Side-chain swaps in a minibinder against CheW

The target was the chemotaxis protein CheW from Myxococcota.

Target sequence: MTGKVQKRATLVPSAPPKGRALKPSRANEISEFLAFGLGGEAFALPLNTVREILKVQPITEVPRARPYVLGILSVRGRITTVIDLRRRLRMADATSTKQSRILLVSSGDEIIGMLVDEVYQVYRLHEDEMEMAAVVAGDLSEYVFGIGRPGGGADGERETDDILILLDPEPLLKR

Starting binder sequence: GLSEEDFKEVIRRLFKSAKKFDNVDQFVRIWFRELPGGISVDDIKLLAKVAKRFAEAGGENKPVAELLLKLANEYLAELQ

Nothing was tested at the bench, and all structures and changes in binding are computed predictions.

(1) The first candidate combined K20L in binder helix 1 with F27W in helix 2, and its predicted affinity was much lower than that of the starting sequence. K20 had only grazed target T60, whereas F27 had packed against T60 and I72. No reliable pose emerged. Tryptophan may have been too bulky there, but the two swaps could not be separated.

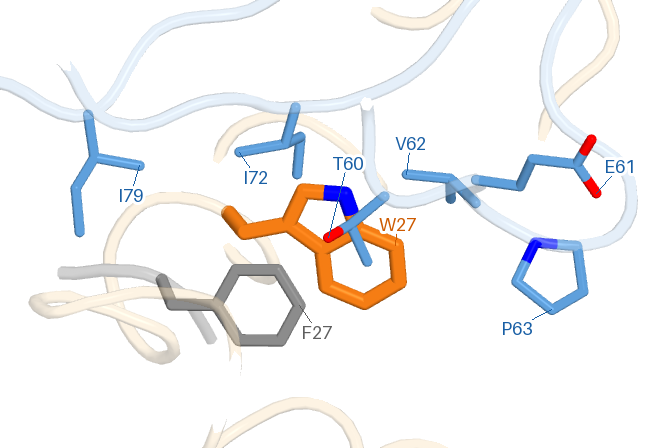
F27W laid onto the parent's pose near target T60, V62, I72 and I79, with the old side chain gray, the new one orange and target residues blue. In every panel, a dashed line is a polar contact in that particular model; a bond that most other predictions lack is treated as absent in the text.

(2) F21L with Q26Y also gave much lower predicted affinity. From a binder loop, F21 had covered target T60, I72, L73, S74 and I79, while Q26 in helix 2 lay against I79. The candidate could not be placed with confidence. Leucine may have covered too little of this patch, or tyrosine may have crowded it.

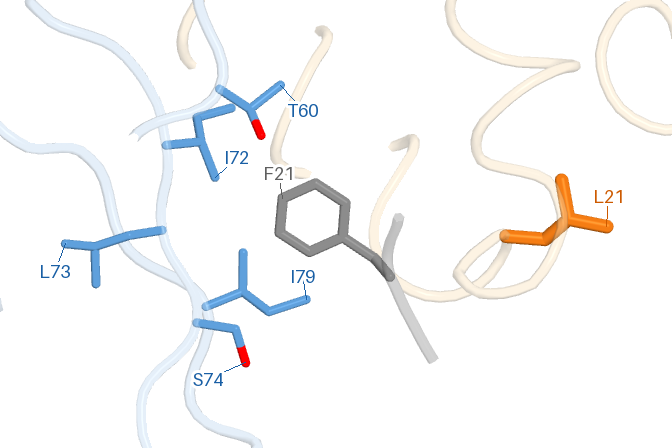
F21L laid onto the parent's pose beside target T60, I72, L73, S74 and I79.

(3) With L2I and E34D, predicted affinity was far lower. Binder I2 still rested on target R64. In helix 2, E34 had hydrogen-bonded to target T81 and formed a salt bridge with R175. D34 kept the hydrogen bond and touched V62 but lost the bridge, probably because aspartate is one carbon shorter. Binder R33 also stopped packing on R175.

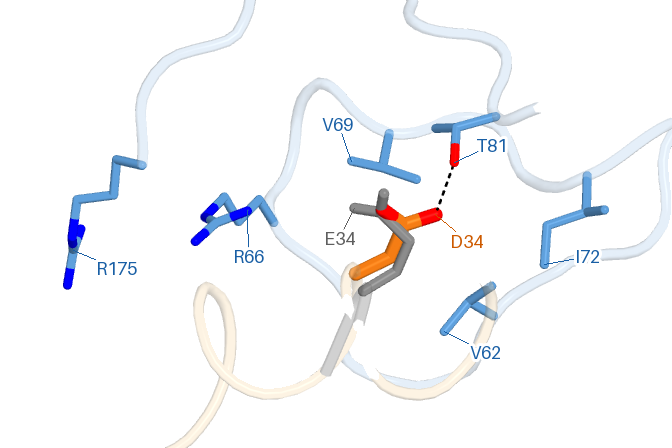
E34D among target V62, T81 and R175.

(4) D6A paired with E34V was far lower in predicted affinity. D6, in helix 1, had made only marginal contact with target R64. Valine at position 34 could supply neither glutamate's hydrogen bond to target T81 nor its charge for R175. That was a plausible cause, although the pose was too uncertain to confirm it.

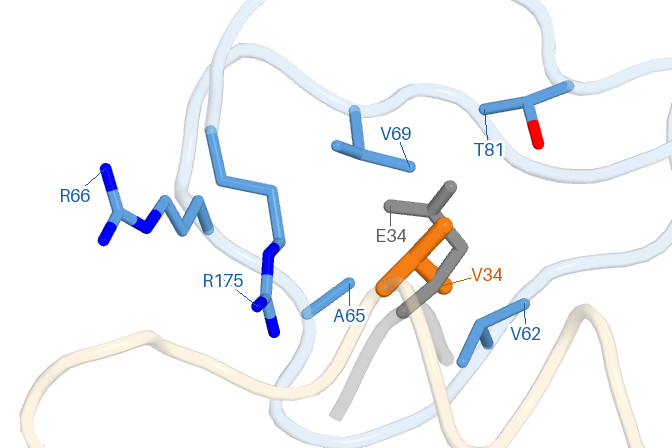
E34V near target V69, T81 and R175.

(5) The single swap G37F lowered predicted affinity. This binder loop glycine had scarcely reached target R66, and phenylalanine packed against both R66 and R175. The added contact thus brought no benefit, perhaps because the loop needed glycine's backbone freedom.

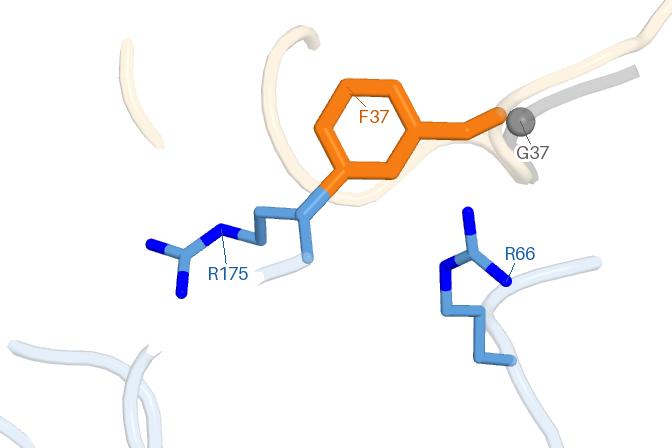
G37F beside target R66 and R175.

(6) Predicted affinity was also lower for L2F. Near the binder's N-terminus, leucine and phenylalanine both lay against target R64. The ring found no new partner, and the contacts did not explain the decline.

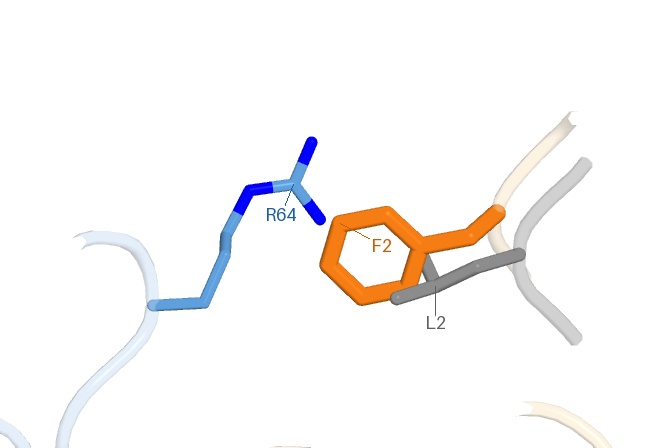
L2F beside target R64.

(7) I30V together with G37P had lower predicted affinity than the parent sequence. In helix 2, the smaller valine preserved packing on target I72 and I79, while proline settled against R66. Proline's rigidity may have strained the binder loop, though neither swap was tried alone.

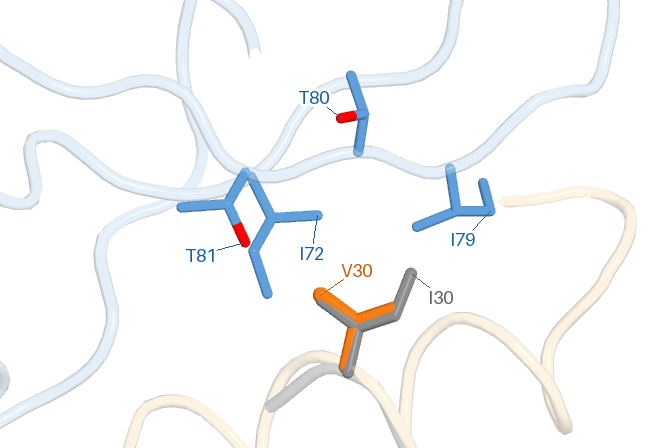
I30V facing target I72, I79, T80 and T81.

(8) The next candidate paired I30V with W31F, and predicted affinity was much higher. V30 again met target I72 and I79. F31 kept tryptophan's contacts with V62 and P63 and added I72, while binder F27 gained I79. Two smaller side chains may have let helix 2 sit more snugly on this nonpolar surface, but their separate shares were unknown. Both were carried into the new parent sequence.

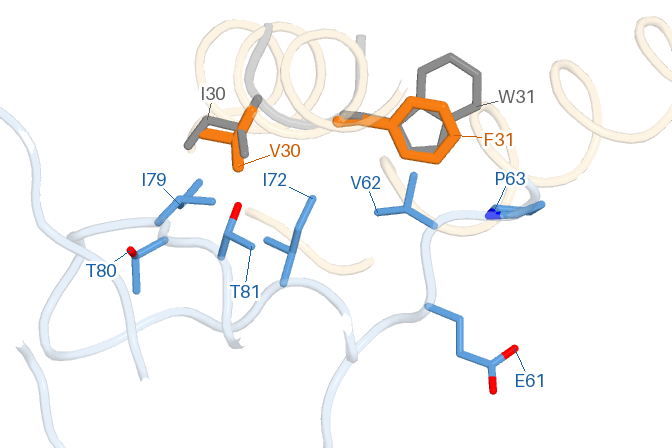
W31F and I30V against target V62, P63, I72 and I79.

(9) R53E, in binder helix 3, gave far lower predicted affinity. Neither residue made lasting contact with the target, and the only gain was binder L35 touching target V62. The contacts offered no explanation, although reversing a charge could have disturbed the binder's own fold or electrostatics.

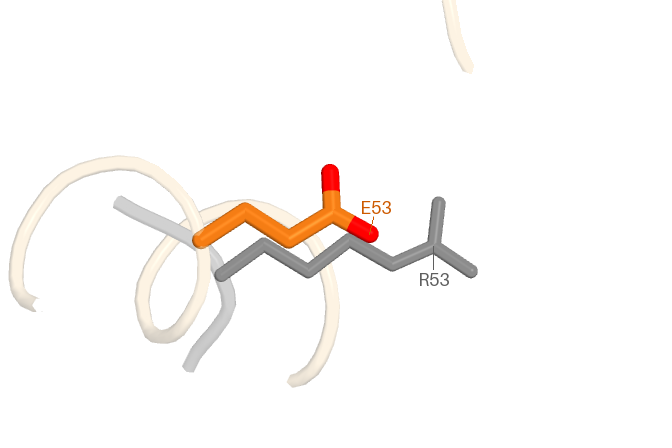
R53E, with no target residue close enough to be drawn.

(10) For R13Y with F21A, predicted affinity was much lower. In helix 1, R13 had formed a salt bridge with target E61 and packed on P63. Tyrosine exchanged the bridge for a hydrogen bond to the E61 backbone and packed on T60, E61 and P63. A21 lost all of phenylalanine's contacts, probably leaving a nonpolar patch uncovered. Binder F27 also lost target I79, and binder R33 lost a salt bridge with target E110.

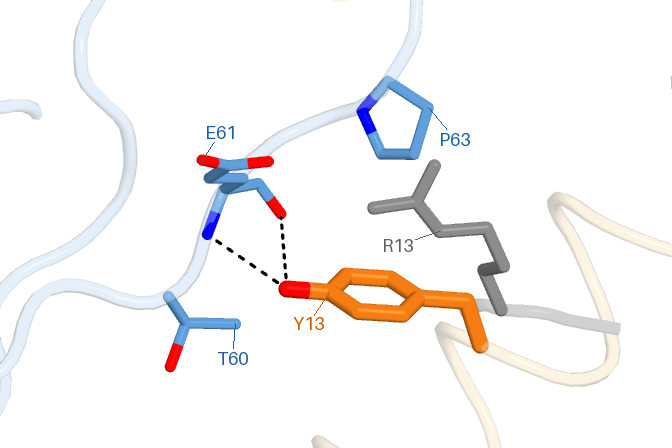
R13Y beside target T60, E61 and P63.

(11) Q26M alone made predicted affinity much lower. Methionine lay against target I79 just as glutamine had, so the contacts did not account for the result. Glutamine's polar amide may have suited this position better, despite its nonpolar neighbor.

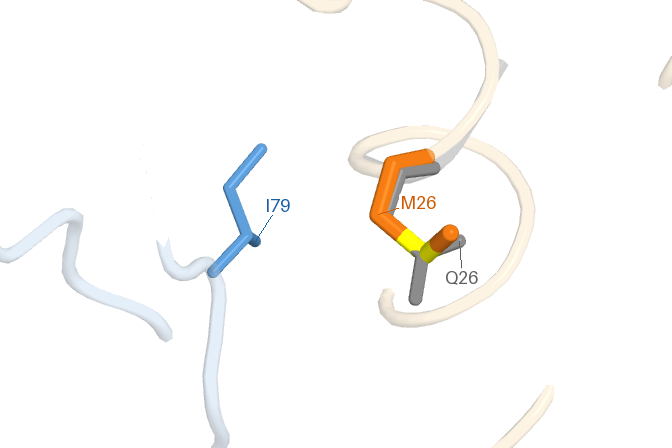
Q26M beside target I79.

(12) F21W likewise produced much lower predicted affinity. Tryptophan kept target T60, I72, S74 and I79 and added L73, while binder E34 and P36 gained target V62 and R64, respectively. However, the R13 and R33 salt bridges to target E61 and E110 disappeared, as did the contact of binder F27 with I79. The larger ring may have shifted the binder out of its favored position.

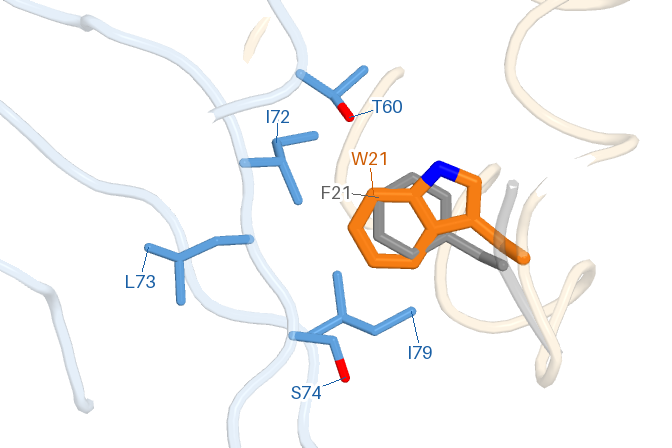
F21W over target T60, I72, L73, S74 and I79.

(13) With F7L, in helix 1, predicted affinity was higher. Neither side chain touched the target consistently, but binder V10 now packed on target P63 and binder I39 on R64. The effect was probably indirect, with leucine adjusting how the binder packed internally. F7L joined I30V and W31F in the parent sequence.

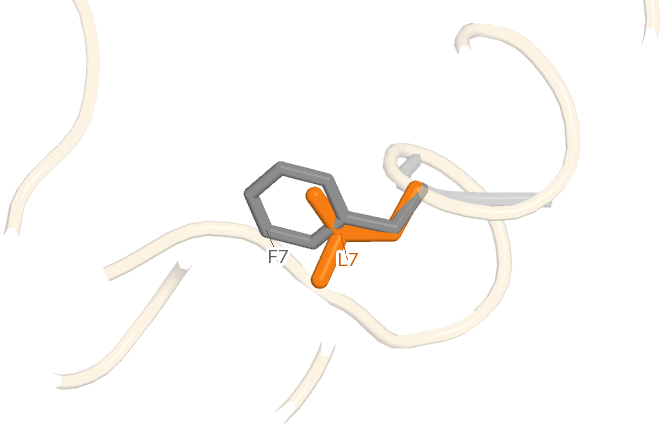
F7L, with no target residue near enough to be shown.

(14) N23P and G37K together gave lower predicted affinity. Loop position 23 only brushed target I79 before and after. K37 lay against target R66 and R175, binder R33 stopped packing on R175, and binder F21 gained target L73. A positive charge beside two arginines may have been unfavorable, as may the loss of glycine or the added proline.

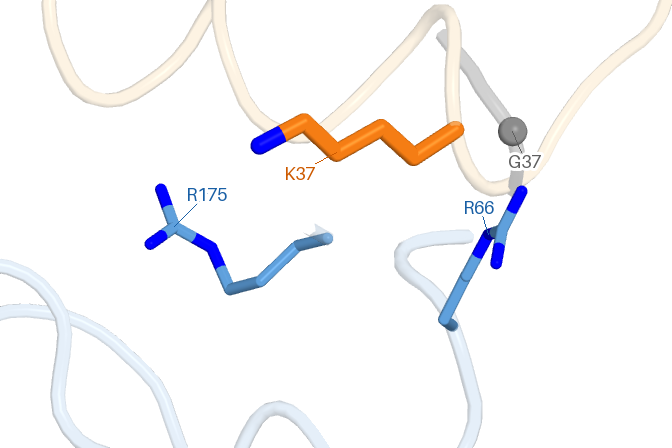
G37K beside target R66 and R175.

(15) Predicted affinity was far lower when E34D was combined with G37V. D34 again kept the hydrogen bond to target T81 and touched V62, but lost V69 and the R175 salt bridge. V37 packed on target R66 and R175 and hydrogen-bonded to R66 through its backbone. These gains apparently could not offset a shorter acid, a stiffer loop or both.

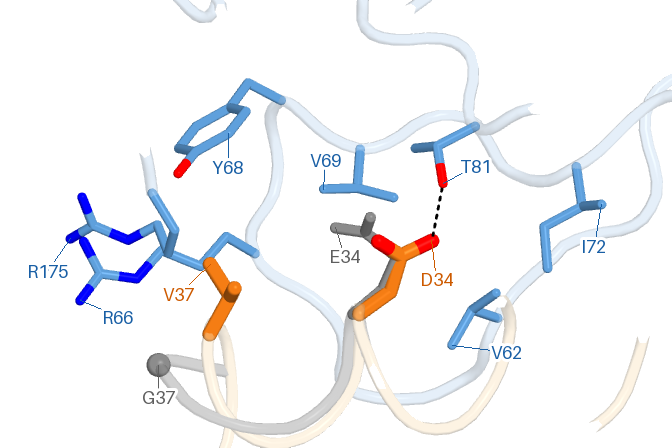
E34D and G37V near target V62, R66, V69, T81 and R175.

(16) The candidate carrying L2M and E34N had lower predicted affinity. M2 stayed on target R64. N34 retained packing on target V69 and T81 and the T81 hydrogen bond, but its neutral amide could not form the R175 salt bridge. Every replacement for E34 had removed the charge or shortened its reach, suggesting that this bridge mattered, though each came with a second swap.

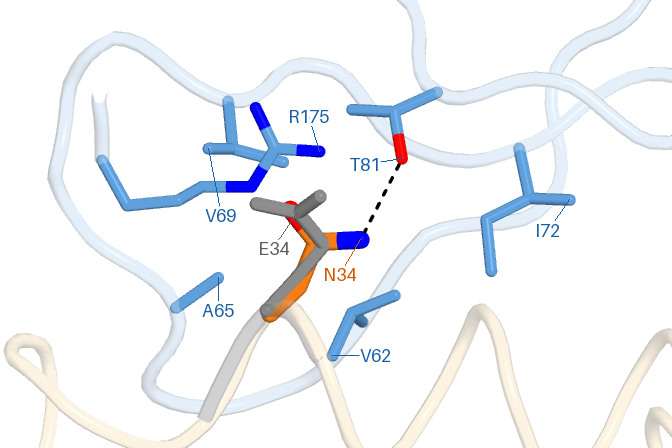
E34N among target V69, T81 and R175.

(17) Q26E with G37E left predicted affinity much lower. E26 gained a hydrogen bond to the backbone of target I79, and E37 formed a salt bridge with R66. However, binder V10, E34 and I39 lost their respective contacts with target P63, V69 and R64. The new polar interactions may have come at the expense of the wider fit.

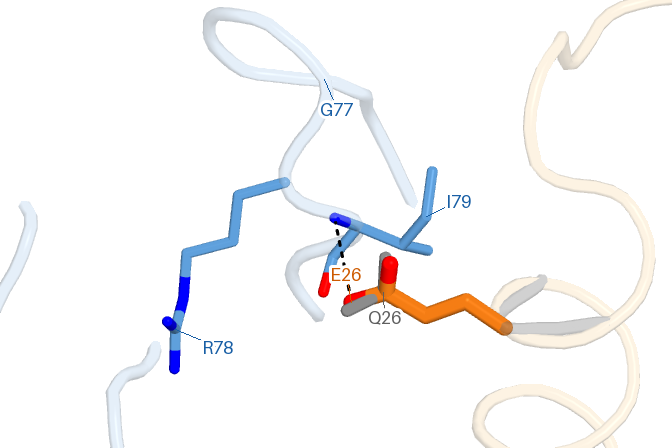
Q26E near target G77, R78 and I79.

The best design overall was candidate 13, which carried F7L, I30V and W31F and had much higher predicted affinity than the starting sequence. Its interface was modelled with confidence.

Final binder sequence: GLSEEDLKEVIRRLFKSAKKFDNVDQFVRVFFRELPGGISVDDIKLLAKVAKRFAEAGGENKPVAELLLKLANEYLAELQ

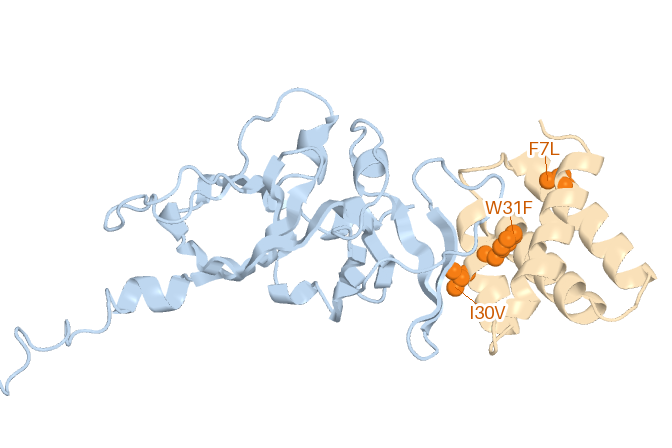
The final complex, with the target pale blue, the binder pale orange and side chains that differ from the start as orange spheres.

The predictions favored closely fitted nonpolar side chains over target T60, V62, P63, I72 and I79. The best arrangement had phenylalanine at binder positions 21, 27 and 31, valine at 30 and glutamine at 26. Leucine at position 7 helped without touching the target.

Around this patch, the favored design had glutamate at 34, long enough to reach both target T81 and R175, and arginine at 13 paired with target E61. Binder V10 rested on target P63, while L2, I39 and a salt bridge from D6 engaged R64.

The predictions argued against tryptophan at 21, methionine at 26, phenylalanine at 2 and reversing the charge at 53. Shorter or neutral residues at 34 and replacements for G37 were also disfavored, although mostly in paired swaps. On this target, extra bulk and added contacts often came with lower predicted affinity, and the predictions favored modest trimming that preserved the existing packing and salt bridges.